Side-chain changes in a minibinder against a DnaA N-terminal domain-containing protein

The target is a DnaA N-terminal domain-containing protein from Bacillota.

Target sequence: MFFDKLFKKKPNEKAIRKFWAEFESRADLFADILQKEEEDGEDFLWMEGMVRKSLKLCVLDSSVGFAFHFERNRDPVRLVFSTKGDDYLRAVGEKLTEYYPQSLSDKIQFAVEE

Starting binder sequence: SLEEGAAIFEELTSIYRTVAEARARVIAELGEAYDRTGSEDIRRLGIETNQAFSDIRDILFSRADQYAPARFEVKRQEAAAQ

Predicted complex (target, then binder):
């Protein structure tokens, strides 16, 4: 059992809380962009870049990168985090879900996919 | 002014498109060089180069964020005028 503690990739809970705080502060703007803008438009690209920058800090230990996308054909729209079949990213996804602020539930929902 | 801030936002996000295109080309060329040579130095350079482009993206979009209030207020005013 000693070697079971040798190497553990754990989600960075501070980074995850910071991600949600930053996302929440822009949630009305992001929802508007998600409803109105083209995916190759400047505003959409900026939003994706800001989300990617913030989320990158939550997955620093990933050996497989990370992915996300937005589901826009529903109301509310949804941010979807991909675990890519990776155990570490599954753990990050679980913490992202746990810390997801309920204030967003009628603006931008959150889901995790394999 | 709001219009000046909105224009700066657009310029910075437009510059990002150029950076993204350059990244795609450089990474592809390094990948081909790695395929030809098997060089670990080229593979490591690919990782380092990709990180540098990620840093440039983060700088551009973080700076554009300072002008986002102006950008989106201009858009709000245009929508309200219709």
């Amino acid at each position: 059992m000693f070697f079971d503690k040798l190497f553990k990739k754990k989600p960075n809970e501070k980074a995850i809380r910071k991600f949600w705080a930053e996302f929440e502060s822009r949630a009305d703007l992001f929802a508007d962009i998600l409803q109105k803008e083209e995916e190759d438009g400047e505003d959409f690209l900026w939003m994706e870049g800001m989300v990617r920058k913030s989320l990158k800090l939550c997955v620093l230990d990933s050996s497989v990168g990370f992915a996300f996308h937005f589901e826009r054909n529903r109301d509310p729209v949804r941010l979807v985090f991909s675990t890519k079949g990776d155990d570490y990213l599954r753990a990050v996804g679980e913490k992202l879900t746990e810390y997801y602020p309920q204030s967003l539930s009628d603006k931008i929902q959150f889901a995790v996919e394999e | 002014s709001l219009e000046e801030g909105a224009a700066i936002f657009e310029e910075l996000t437009s510059i990002y498109r150029t950076v993204a295109e350059a990244r795609a080309r450089v990474i592809a060329e390094l990948g081909e060089a790695y395929d030809r040579t098997g060089s670990e130095d080229i593979r490591r350079l690919g990782i380092e180069t990709n990180q540098a482009f990620s840093d440039i993206r983060d700088i551009l979009f973080s700076r554009a964020d300072q002008y986002a209030p102006a950008r989106f207020e201009v858009k709000r005013q245009e929508a309200a005028a219709q």

Every structure here is computed, and every verdict on binding is a prediction from the modelled interface, not a measurement.

We begin with S14R, in the binder's first helix, where the serine only grazes the target's E42. Does this variant weaken or strengthen the association with the target?

Result: It is predicted to do neither. The arginine also just brushes E42, so this position probably lies too near the edge of the interface for a positive charge to help. The starting design remains the current lead.

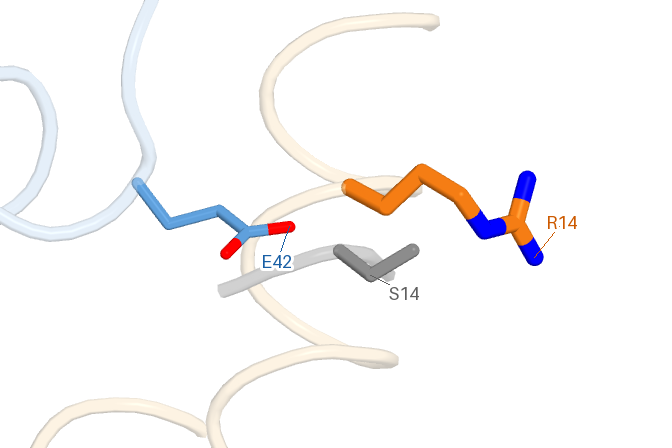
S14R near the target's E42, with the old side chain in gray, the new one in orange and target residues in blue. In every panel, a dashed line is a polar contact in that particular model; some don't hold up in repeat predictions, and the text doesn't count them.

Next door, the binder's T13 rests against the target's E42 and W46. Can you tell me whether T13I tends to improve or spoil binding?

Result: It improves predicted binding by a large margin. Isoleucine keeps both contacts and also reaches the target's L45, while the binder's D65 gains a hydrogen bond to the target's W46 and a salt bridge to its K53. A wholly nonpolar side chain probably suits the leucine and tryptophan surface better than threonine's hydroxyl does. T13I is carried forward in the current lead.

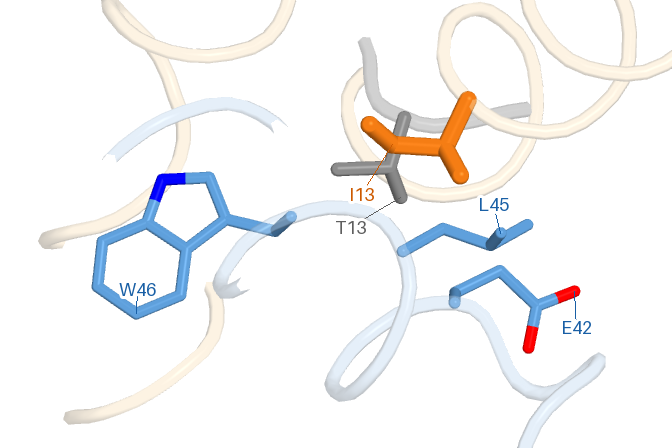
T13I beside the target's E42, L45 and W46.

One turn along, the binder's R17 donates a hydrogen bond to the backbone of the target's D40 and lies against its L45. Should we expect R17L to boost binding?

Result: No, expect a steep decline. The model cannot place this binder on the target reliably, so there are no new contacts to read. Leucine's side chain is shorter and cannot donate a hydrogen bond, which may cost the binder an anchor.

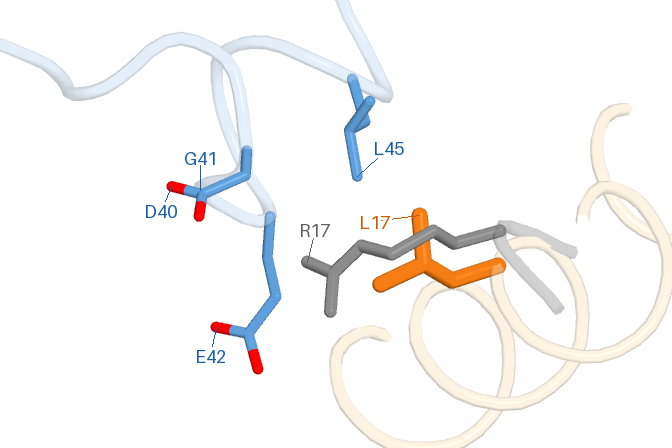
R17L with the target's D40, G41, E42 and L45.

In the binder's second helix, D65 has its hydrogen bond to the target's W46 and its salt bridge to the target's K53. Could D65I weaken the interaction?

Result: Yes, it is predicted to weaken it greatly, and no dependable bound arrangement emerges. Isoleucine can make neither of the aspartate's polar links, and their loss is a plausible cause.

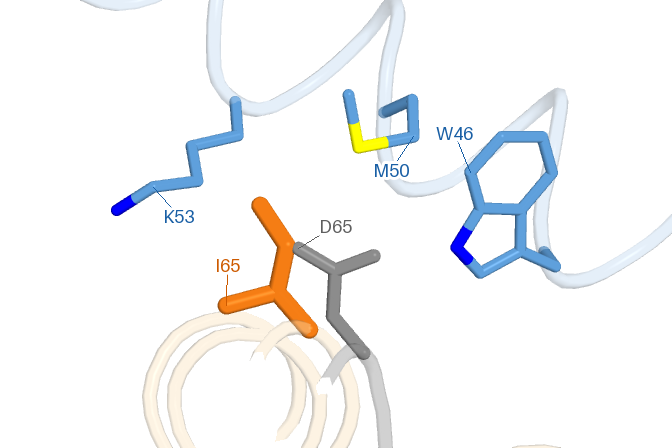
D65I facing the target's W46, M50 and K53.

The binder's F72, also in the second helix, nestles among the target's L29, I33, D43 and W46. Does F72Y give the target a stronger partner than the current lead?

Result: No, a far weaker one in the prediction. Tyrosine forms a hydrogen bond to D43 and still touches W46, but loses L29 and I33. Its hydroxyl probably draws the ring away from that nonpolar patch, so a new hydrogen bond need not be a net gain.

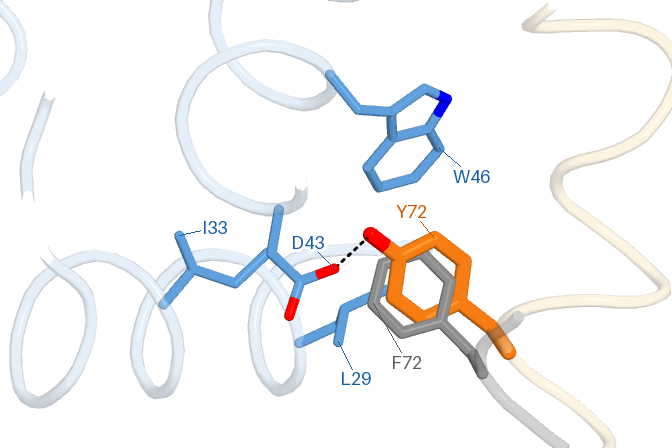
F72Y among the target's L29, I33, D43 and W46.

Back in the first helix, the binder's F9 leans on the target's W46. Does F9L weaken or strengthen the association?

Result: It sharply weakens the predicted association, leaving no trustworthy model of the complex. Leucine is still hydrophobic, which suggests that the size or flat face of the phenyl ring matters against the tryptophan.

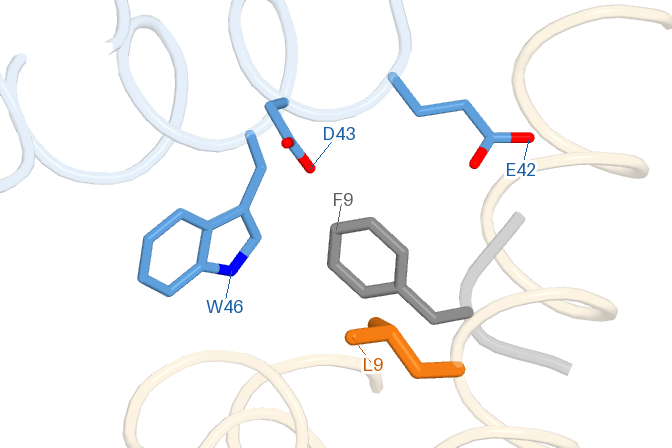
F9L near the target's E42, D43 and W46.

F9I replaces the same ring, beside the target's W46, with a side chain that branches close to the backbone. Would you say this tends to improve or spoil binding?

Result: It spoils predicted binding severely, and again the binder's placement is uncertain. Rearranging leucine's carbons apparently does nothing to replace the contact between two aromatic rings.

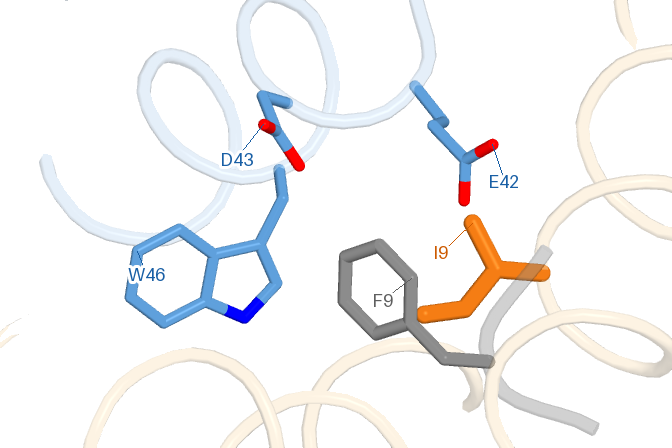
F9I with the target's E42, D43 and W46.

In the current lead, Y16 on the binder's first helix makes a hydrogen bond to the target's R52. Should we expect a boost from Y16R?

Result: No, expect a decline. Arginine loses that bond and only skims the target's L45, while the binder's D65 trades its polar links with the target's W46 and K53 for one with R26. Bringing a positive charge near R52 may also be unfavorable.

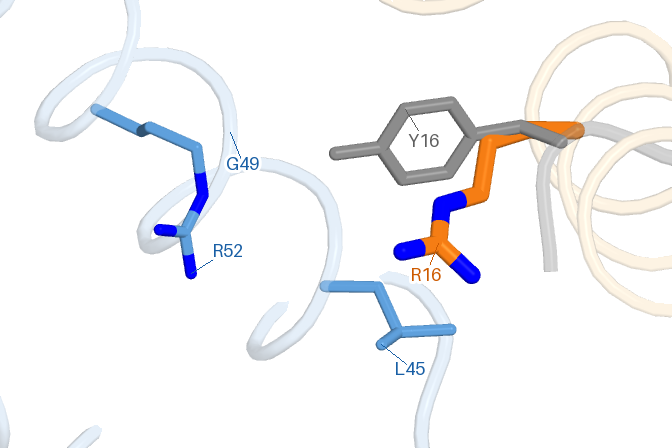
Y16R alongside the target's L45, G49 and R52.

R17Y puts an aromatic ring where the binder's arginine meets the target's L45 and the backbone of its D40. Could this weaken the interaction?

Result: Yes, the modelled interaction is much weaker. Tyrosine stays against L45 but makes no bond to D40. Taken with R17L, this suggests that nonpolar contact cannot substitute for arginine's long reach to the backbone of that loop.

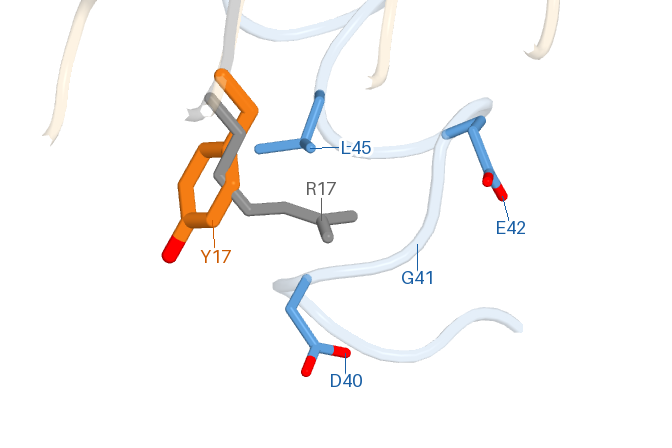
R17Y beside the target's D40, G41, E42 and L45.

The binder's I13 sits against the target's E42, L45 and W46. Would I13K give the target a stronger partner than the current lead?

Result: No, a much weaker one is predicted, with no convincing docked structure. Although lysine could in principle pair with E42, it probably puts a charge against a surface that prefers hydrocarbon, in keeping with isoleucine's advantage over threonine.

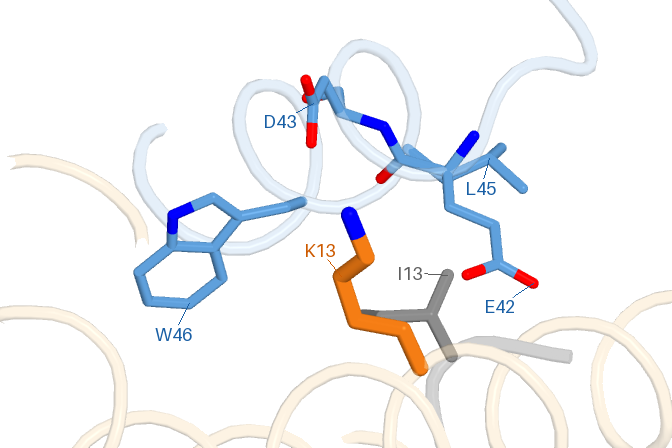
I13K among the target's E42, D43, L45 and W46.

Toward the end of the second helix, the binder's K75 forms salt bridges with the target's E37 and D43. Does K75R weaken or strengthen the association?

Result: It strengthens it in the prediction. Arginine keeps both bridges, lies against E37 and adds a bridge to the target's D32. Its broad guanidinium group probably spans this acidic cluster better than lysine's amine. K75R joins T13I in the current lead.

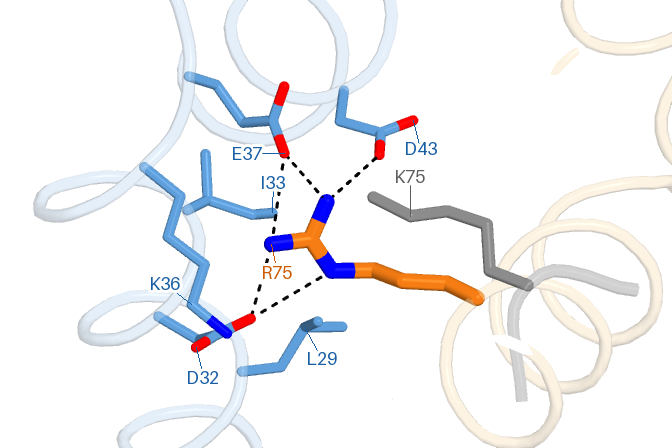
K75R with nearby target residues, including D32, E37 and D43.

In this lead the binder's D65 still bonds to the target's W46 and pairs with its K53. Can you tell me whether D65V tends to improve or spoil binding?

Result: It tends to spoil it, according to the model. Valine makes only glancing contact with the target's W46 and M50, and the binder's Y16 loses its hydrogen bond to the target's R52. As with isoleucine, the missing carboxylate is the likely cause.

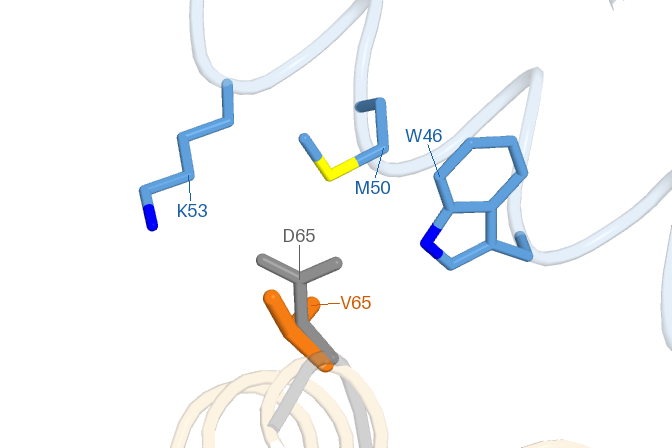
D65V near the target's W46, M50 and K53.

F72L puts a leucine where the binder's ring meets the target's L29, I33, D43 and W46. Should we expect it to boost binding?

Result: No, expect about the same binding. Leucine holds on to L29 and W46, though it gives up I33 and D43. Set beside F72Y, this suggests that the site cares more about nonpolar character than about a ring. The current lead keeps F72.

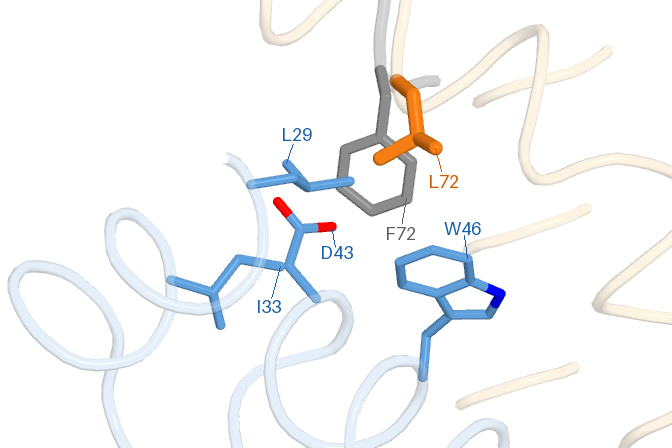
F72L facing the target's L29, I33, D43 and W46.

The binder's F9 touches both E42 and W46 of the target in the current lead. Could F9V weaken the interaction?

Result: Yes, a large loss is predicted, and the model settles on no reliable complex. Valine fares like leucine and isoleucine, which supports the idea that smaller aliphatic side chains cannot cover W46 as phenylalanine does.

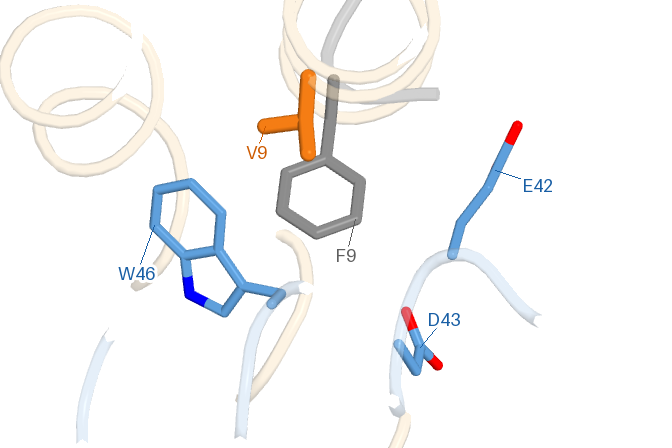
F9V beside the target's E42, D43 and W46.

On the second helix, the binder's R71 makes a salt bridge with the target's D43. Does R71F offer the target a stronger partner than the current lead?

Result: No, a weaker one, as computed. Phenylalanine lies against the target's E42 and D43, but the salt bridge is gone, and the binder's I13, Y16 and R17 also lose contacts. A purely nonpolar ring is probably a poor neighbor for these carboxylates.

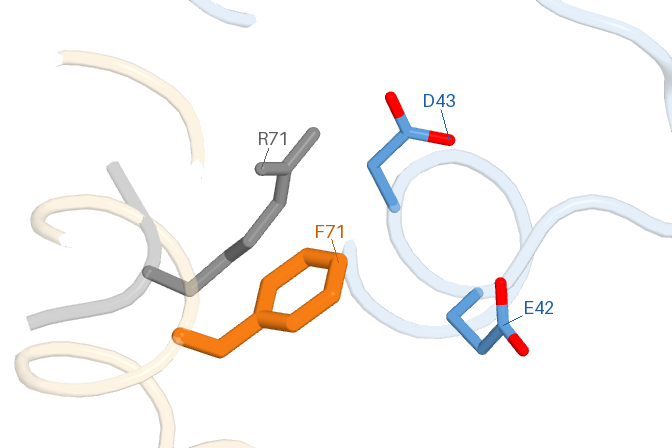
R71F with the target's E42 and D43.

D65F places a ring where the binder's aspartate links to the target's W46 and K53. Does this variant weaken or strengthen the association?

Result: It greatly weakens the modelled association. The ring does settle against the target's W46 and M50, yet both polar links disappear. Every nonpolar replacement tried here does worse than aspartate, so hydrophobic contact seems unable to repay their loss.

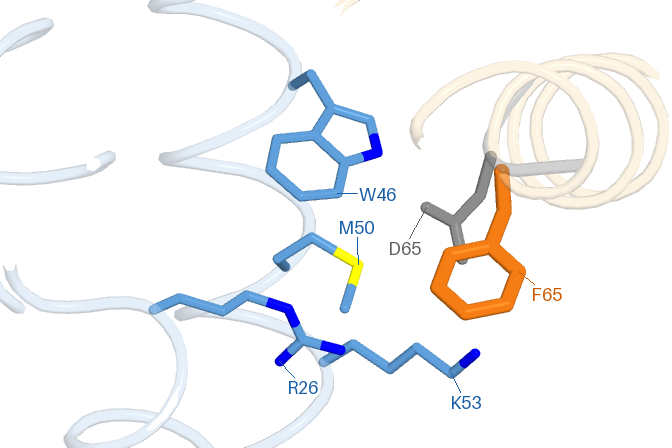
D65F among the target's R26, W46, M50 and K53.

The binder's F61, in the second helix, lies across the target's W46, G49 and M50. Would you say F61V tends to improve or spoil binding?

Result: It tends to improve predicted binding. Valine touches the same residues, while the binder's S54 gains a hydrogen bond and its D55 a salt bridge to the target's K56, and the binder's D58 meets the target's K53. Some salt bridges drop out, from the binder's R17, D65 and R75 to the target's E42, K53 and D32 respectively. The smaller side chain may let the helices seat more snugly, though this mixed exchange does not settle the reason. F61V is carried into the current lead.

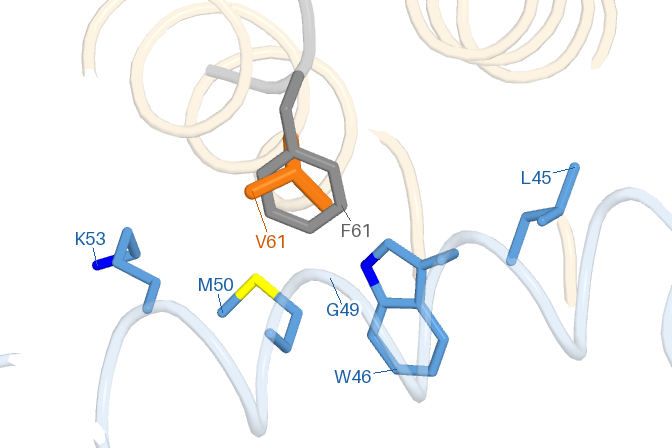
F61V against the target's L45, W46, G49, M50 and K53.

The binder's R71 now forms salt bridges with both E42 and D43 of the target. Should we expect R71Y to boost binding?

Result: No, expect essentially no change. Tyrosine rests on E42 and forms a hydrogen bond to it, while the binder's R75 loses its bridge to the target's E37. The hydroxyl may supply the polar partner that phenylalanine lacks, although the two changes are made on different leads. R71 stays.

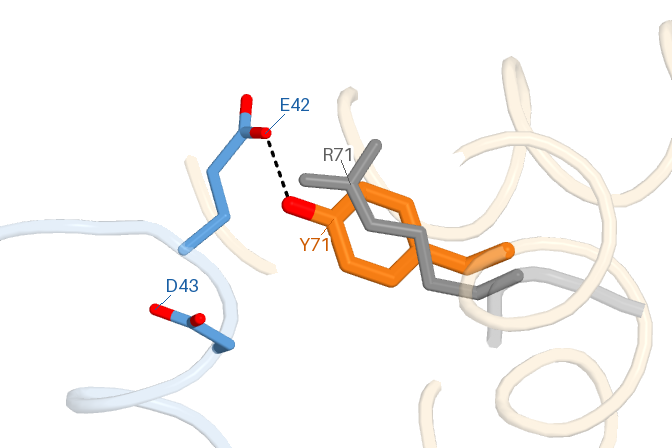
R71Y near the target's E42 and D43.

The best design overall carries T13I, F61V and K75R. Its interface is modelled with confidence, and it is predicted to bind far better than the start.

Final binder sequence: SLEEGAAIFEELISIYRTVAEARARVIAELGEAYDRTGSEDIRRLGIETNQAFSDIRDILVSRADQYAPARFEVRRQEAAAQ

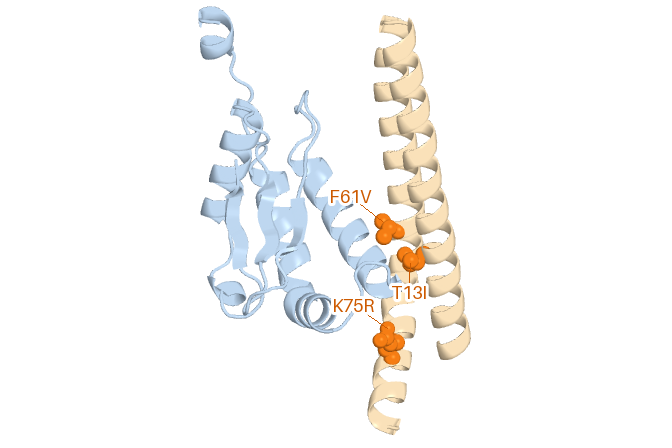
The whole final complex, with the target in pale blue, the binder in pale orange and the side chains changed by T13I, F61V and K75R as orange spheres.

So what does this target want from a binder? The predictions favor a nonpolar core around the target's W46, built from both binder helices. They favor phenylalanine at binder position 9, isoleucine at 13 reaching toward the target's L45, a compact valine at 61 over the target's G49, and phenylalanine or leucine at 72 against the target's L29. Size has to be judged site by site, since trading phenylalanine for valine helps at 61 and is very costly at 9.

Around that core, the predictions favor matched polar groups. The binder's R17 reaches the backbone of the target's D40, and its D65 finds a basic target partner, K53 or, in the final design, R26. Arginine at binder position 75 suits the target's E37 and D43, while position 71 accepts arginine or tyrosine beside the target's E42. The binder's S54, D55 and D58 also meet the target's K56, though no trial tests them directly.

The binder changes that the predictions disfavor are smaller aliphatic residues at 9, a positive charge at 13 or 16, leucine or tyrosine at 17, tyrosine at 72, and purely nonpolar side chains at 65 or 71.